Interviewer: The target is a DUF3127 domain-containing protein from the PVC group: MAAIYEYTGVVEKVLQLQTFASGFTKRDVVMTDDVGAESKWPNHIAFTFKKDAASMLDTVREGQRAKIRFAIDGREWTNPQGQVKYFTDLTGLKIEVLNADGSSTEPVPAPAEPDFPEDAGAIDDMPF

The starting design is a 63-residue minibinder: SYGFYAEQIDKNVKKSPRAKRILERMLPQSKGLSDDEFEAWLMRVYEILAAQVARDEAEAANN

Here is the predicted structure of the unmutated complex.
Amino acid sequence: MAAIYEYTGVVEKVLQLQTFASGFTKRDVVMTDDVGAESKWPNHIAFTFKKDAASMLDTVREGQRAKIRFAIDGREWTNPQGQVKYFTDLTGLKIEVLNADGSSTEPVPAPAEPDFPEDAGAIDDMPF
Amino acid sequence: SYGFYAEQIDKNVKKSPRAKRILERMLPQSKGLSDDEFEAWLMRVYEILAAQVARDEAEAANN
Repeated sequence: MAAIYEYTGVVEKVLQLQTFASGFTKRDVVMTDDVGAESKWPNHIAFTFKKDAASMLDTVREGQRAKIRFAIDGREWTNPQGQVKYFTDLTGLKIEVLNADGSSTEPVPAPAEPDFPEDAGAIDDMPF
Repeated sequence: SYGFYAEQIDKNVKKSPRAKRILERMLPQSKGLSDDEFEAWLMRVYEILAAQVARDEAEAANN
């Protein structure tokens, strides 16, 4: 059984849907750490959403913070020269955009009415 | 995981017109497959096409 993992980070790039001669389709999203711009060695992690799962990326945009649930798939392949190669894929199963980016995916419960002391008129700056 | 096999199939049909014709004849087999069945089908297609490319390359090396 494949274990399911989670990664949380910032969407760096959403690649275009790829269609292969076999009819297979996929779409990759590249993720980076929340602090990738400050890191000397930033992460660039590709997650692959296959077939029907690729549509989950339709609403995902660069700069959003997101959580991905994924599986790790490993393959051994022997090339024609007899050399054994190993490949690792991160297969995206779900992606959730986190509301820190101002996403509207979380319904707001009916708020308690706020206490708004009405300051005089339009305030042309907002000292806080 | 099976995106690797799809990529290898694309490379093989680009190299080999014979492999491309085999894929075209096999494509109807992929209709209506579940995700697991489709992934198994991709792996089988890769094996057949890789064998054809190997035959093509052996013929070229003997000429």

Where do they meet?

Designer: The binder's first helix lies across target strands carrying Phe20, Phe24, Lys26, Arg75, Trp77 and Phe87. Its second helix meets the target loop at Ala21 and Ser22, and its third reaches target Phe24, Lys51 and Trp77. All structures and outcomes here are computed, not measured.

Interviewer: What does serine 1 to glutamate do at the binder's tip?

Designer: It is a predicted loss. Glutamate keeps serine's contact with target Arg75 and pairs with target Lys50, but approaches target Asp89, which may repel it. Binder Tyr5 also loses its hydrogen bond to Arg75.

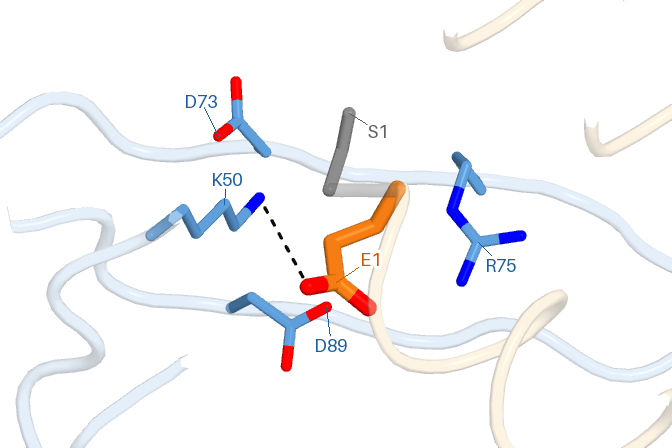
Serine 1 (gray) to glutamate (orange), with target Lys50, Asp73, Arg75 and Asp89 in blue. In every panel, a dashed line is a polar contact in that particular model; a bond that most other predictions lack is treated as absent in the text.

Interviewer: And alanine 6 to leucine, in the first helix?

Designer: That is expected to hurt. Either residue rests against target Phe20 and Phe24, but binder Tyr5 and Glu7 lose their links to target Arg75 and Lys26. The extra bulk may nudge the helix.

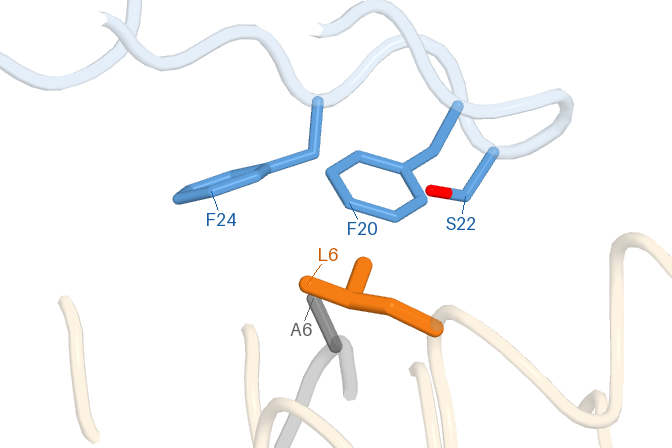
Alanine 6 to leucine, with target Phe20, Ser22 and Phe24.

Interviewer: Glycine 3 to leucine, in the same helix?

Designer: The prediction is about level. Glycine only grazes the target, whereas leucine reaches its Phe20, Phe24 and Lys26. Binder Glu7 loses its salt bridge to Lys26, perhaps cancelling the benefit.

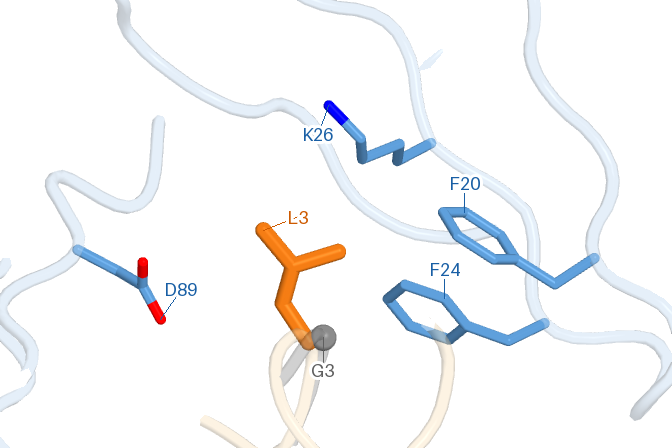
Glycine 3 to leucine near target Phe20, Phe24 and Lys26, the old binder overlaid on the new pose.

Interviewer: Next door, phenylalanine 4 to methionine?

Designer: Little change is expected. Methionine, also hydrophobic, keeps the contacts with target Trp77 and Phe87. The binder shifts, its Gln8 meeting Trp77 as its Tyr5 leaves target Arg75.

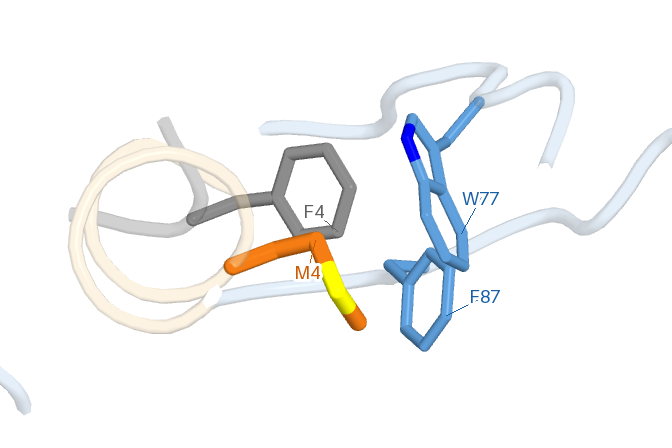
Phenylalanine 4 to methionine, with target Trp77 and Phe87.

Interviewer: What about tyrosine 2 to glutamate?

Designer: A predicted gain, making this the best design so far. Tyrosine only brushes target Lys50, while glutamate lies against target Phe24 and forms salt bridges with Lys50 and neighbouring Lys51. That fit may outweigh binder Tyr5 and Glu7 losing target Arg75 and Lys26.

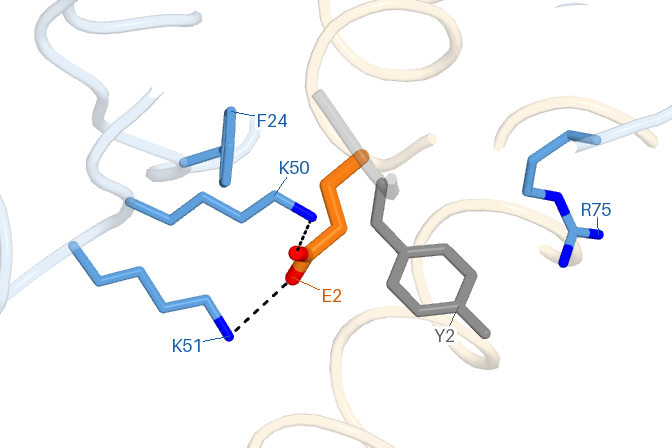
Tyrosine 2 to glutamate, with target Phe24, Lys50, Lys51 and Arg75.

Interviewer: Keeping Glu2, what does glycine 3 to aspartate do?

Designer: It is predicted to be neutral, so glycine stays. Aspartate adds a salt bridge to target Lys26 but sits near target Asp89, so attraction and repulsion may balance.

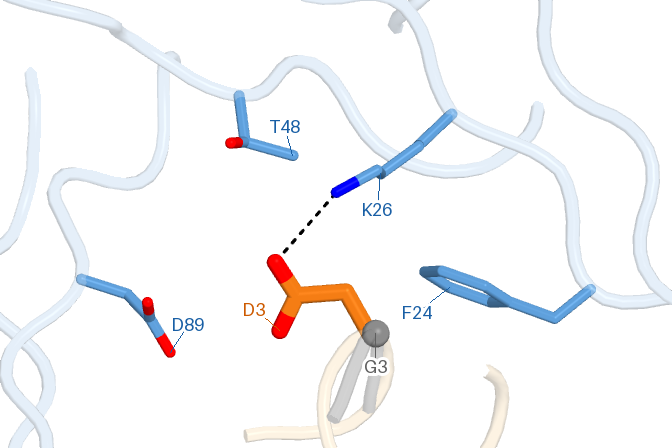
Glycine 3 to aspartate, with target Phe24, Lys26 and Asp89.

Interviewer: Phenylalanine 38 to glutamate, in the third helix?

Designer: The predicted loss is large. The ring lies against target Phe24 and Lys51, and with glutamate the binder cannot be placed reliably. A charge probably suits this hydrophobic packing poorly.

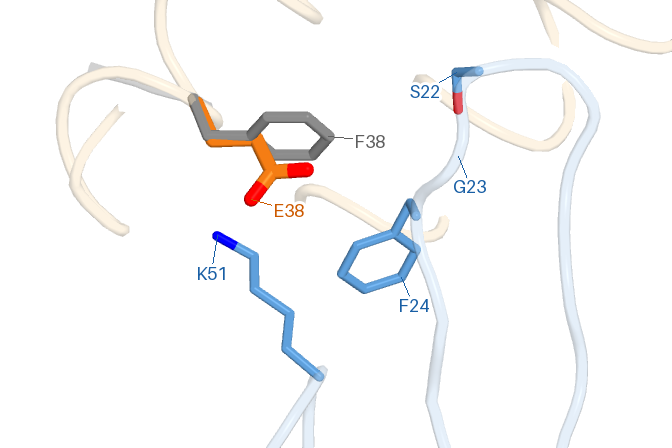
Phenylalanine 38 to glutamate, overlaid on the earlier pose near target Phe24 and Lys51.

Interviewer: Leucine 27 to arginine, in the second helix?

Designer: This is expected to hurt badly. Leucine touches target Ser22, while arginine leaves the binder without a dependable placement. A long, charged side chain may not fit beside that loop.

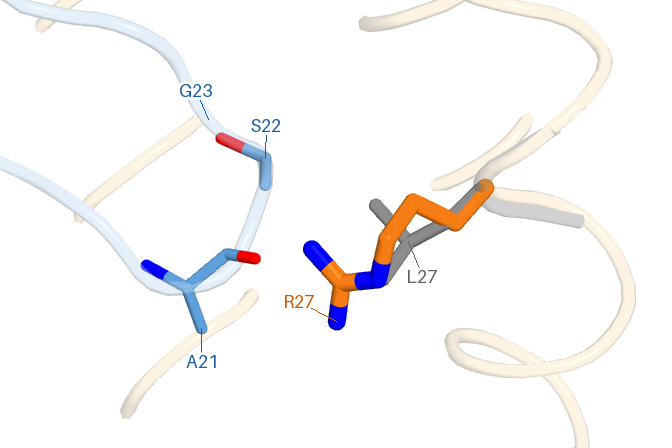
Leucine 27 to arginine, overlaid on the earlier pose near target Ala21, Ser22 and Gly23.

Interviewer: Glycine 3 to threonine?

Designer: It is expected to help, and joins Glu2 in the best design so far. Threonine settles against target Lys26, while binder Tyr5 regains target Arg75 and binder Ile9 regains target Ser22. Leucine and aspartate also reach Lys26, so that contact alone doesn't explain the gain.

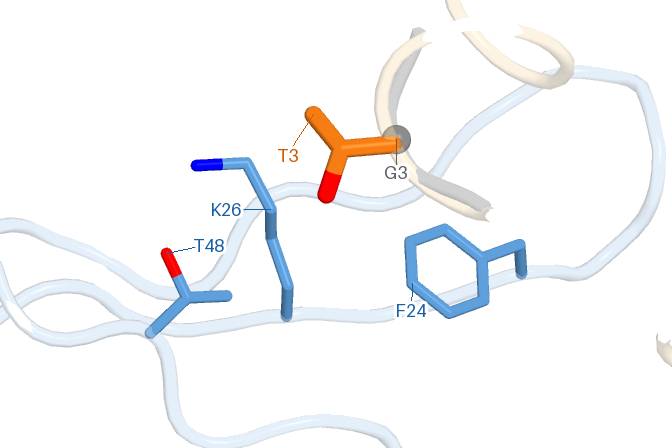
Glycine 3 to threonine, with target Phe24, Lys26 and Thr48.

Interviewer: Further along that helix, aspartate 10 to methionine?

Designer: A large predicted loss. Aspartate touches target Phe20 and hydrogen-bonds to the backbone of target Ala21. Methionine holds no lasting contact and the binder sits differently, suggesting that the bond helps position it.

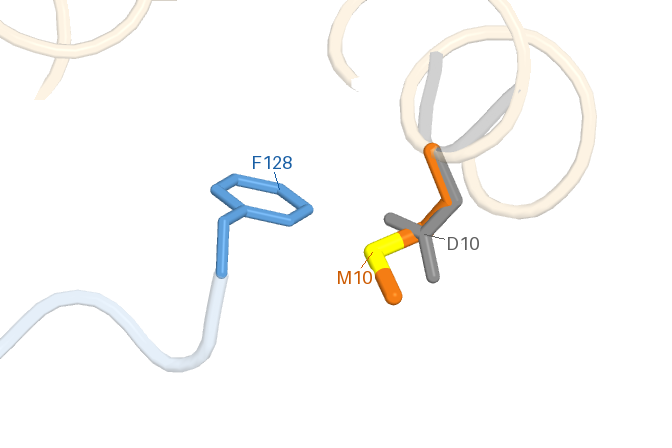
Aspartate 10 to methionine near target Phe128, the old binder overlaid on the new pose.

Interviewer: How does phenylalanine 4 to leucine fare?

Designer: It is expected to hurt greatly. The ring's contacts with target Arg75, Trp77 and Phe87 vanish, and the binder relocates. Since flexible methionine is tolerated in the starting design, leucine's branched shape may be the problem.

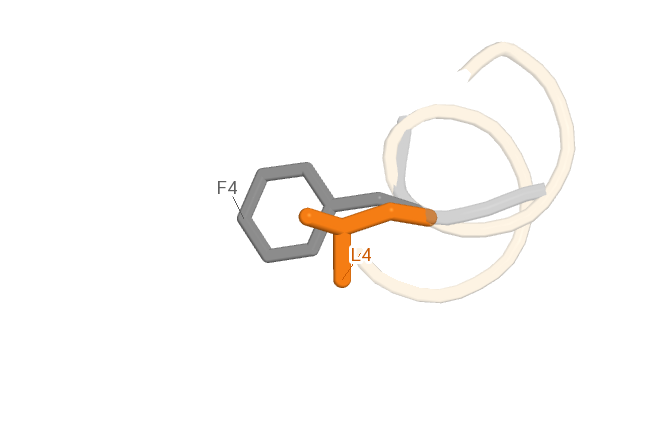
Phenylalanine 4 to leucine, the old binder overlaid on the new pose.

Interviewer: And leucine 27 to valine?

Designer: That brings a large predicted loss. The contact with target Ser22 disappears and the binder docks differently. With both valine and arginine faring badly, leucine's particular size and shape seem to matter.

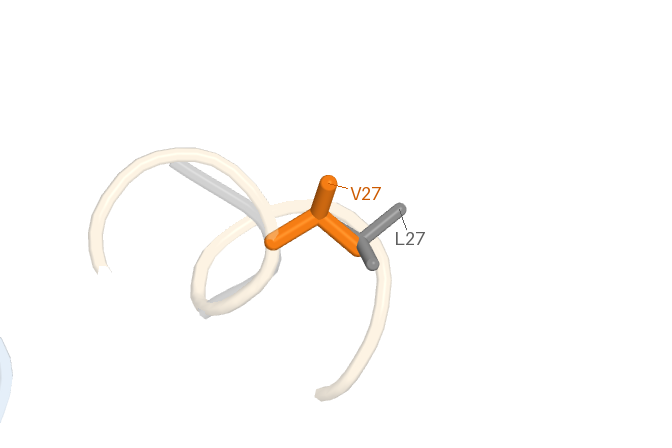
Leucine 27 to valine, the old binder overlaid on the new pose.

Interviewer: Glutamate 2 to methionine?

Designer: A loss is predicted. Methionine touches target Phe24 and Lys51 but cannot make glutamate's salt bridges, and binder Tyr5 no longer leans on target Arg75.

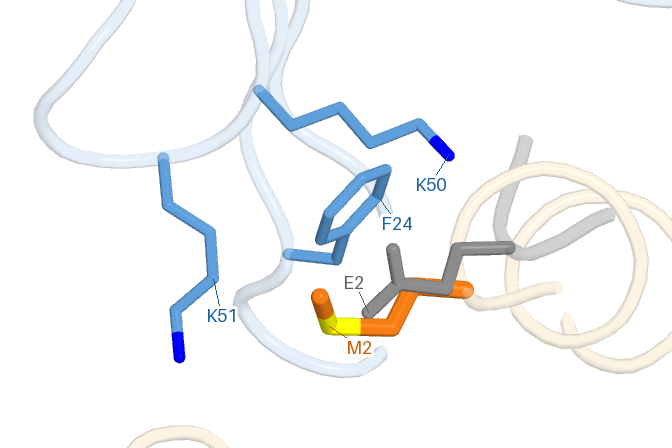
Glutamate 2 to methionine, with target Phe24, Lys50 and Lys51.

Interviewer: Phenylalanine 4 to histidine?

Designer: This is a predicted gain, carried forward with Glu2 and Thr3. The smaller, polar ring keeps target Trp77 and Phe87, and binder Gln8 reaches Trp77, while binder positions 4 and 5 release target Arg75. A flat ring plausibly suits these aromatic neighbours, but methionine makes similar contacts without a gain, so the reason is uncertain.

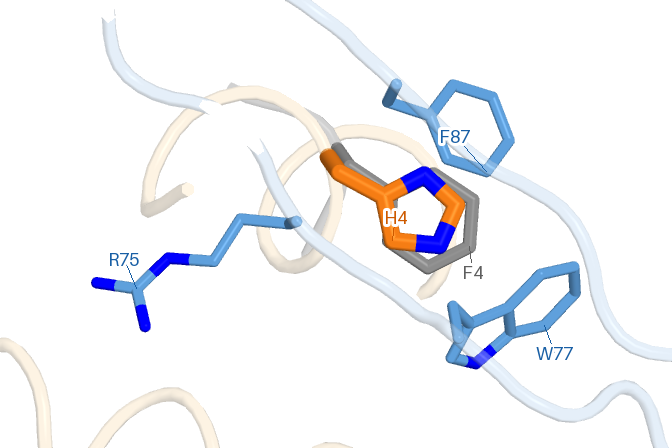
Phenylalanine 4 to histidine, with target Arg75, Trp77 and Phe87.

Interviewer: With His4 in place, what about glutamate 2 to methionine?

Designer: It is again expected to hurt. Methionine touches target Phe24 and Lys50 without the salt bridges, and binder Glu39 comes near the like-charged target Asp73.

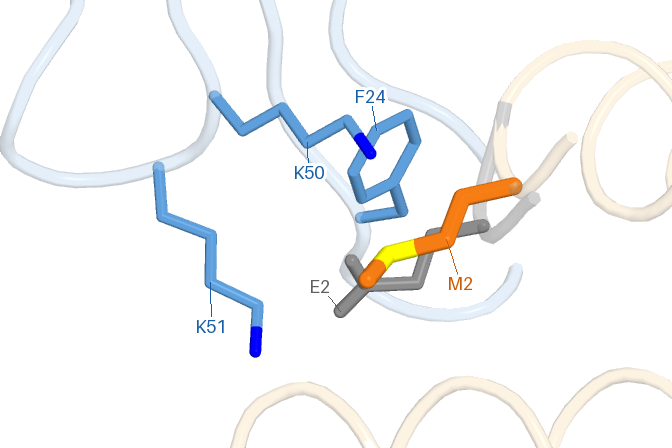
Glutamate 2 to methionine, beside target Phe24, Lys50 and Lys51.

Interviewer: And glutamate 2 to leucine?

Designer: No real change is predicted, so Glu2 stays. Leucine keeps target Phe24 and gives up the salt bridges, so charge here appears dispensable. A new hydrogen bond from binder Tyr5 to the backbone of target Glu76 may compensate.

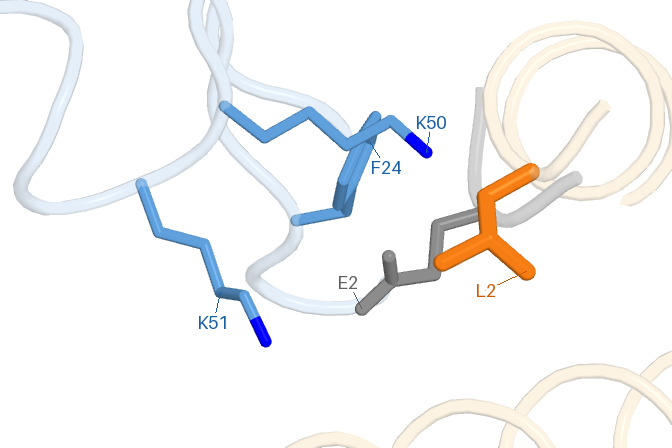
Glutamate 2 to leucine, with target Phe24, Lys50 and Lys51.

Interviewer: Serine 1 to glycine?

Designer: The result is a large predicted loss. In the best design so far, serine hydrogen-bonds to target Asp89. Glycine makes no stable contact, the binder shifts, and its Glu2 loses the salt bridge to target Lys50. Serine may pin this end in place.

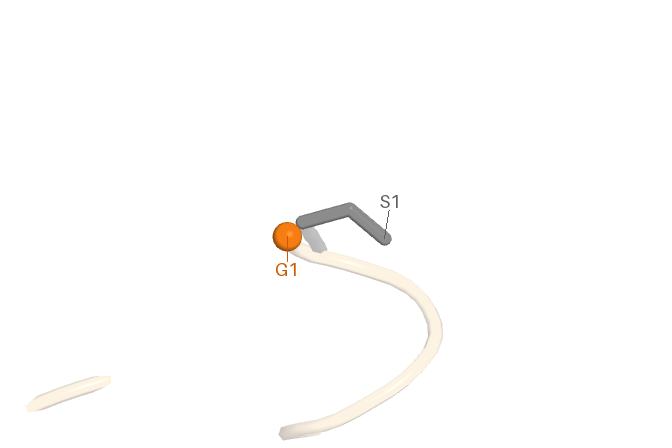
Serine 1 to glycine, the old binder overlaid on the new pose.

Interviewer: Asparagine 12 to phenylalanine, in the first helix?

Designer: That is expected to hurt. Neither residue consistently touches the target, and binder Tyr5 gains contact with target Arg75, so the contacts don't explain the loss.

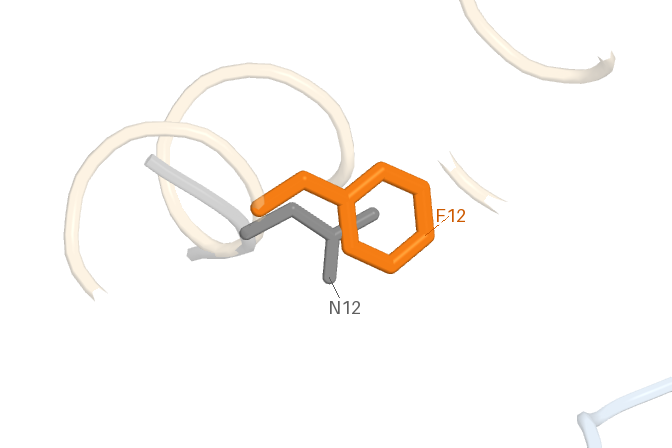
Asparagine 12 to phenylalanine on the binder.

Interviewer: Which design is best overall?

Designer: The one combining tyrosine 2 to glutamate, glycine 3 to threonine and phenylalanine 4 to histidine. It is a large predicted gain over the start, with a confidently modelled interface.

Its sequence is: SETHYAEQIDKNVKKSPRAKRILERMLPQSKGLSDDEFEAWLMRVYEILAAQVARDEAEAANN

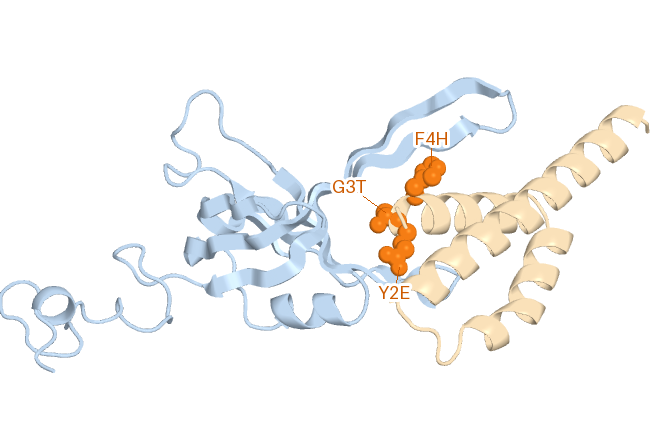
The final complex, target pale blue and binder pale orange, with the changed side chains as orange spheres.

Interviewer: What does this target want from a binder?

Designer: The predictions favor a closely fitted first helix. Binder Ser1 hydrogen-bonds to target Asp89, and binder Glu2 pairs with target Lys50 and Lys51, though leucine does about as well there. They favor small, neutral threonine at position 3 against target Lys26, and histidine at 4 against target Trp77 and Phe87. Position 6 fares better small beside target Phe20 and Phe24, and position 10 as aspartate, bonding to the backbone of target Ala21.

On the other helices, they favor keeping hydrophobic Leu27 against target Ser22 and aromatic Phe38 against target Phe24. They disfavor glutamate or glycine at binder position 1, methionine at 2 or 10, leucine at 4 or 6, phenylalanine at 12, arginine or valine at 27, and glutamate at 38.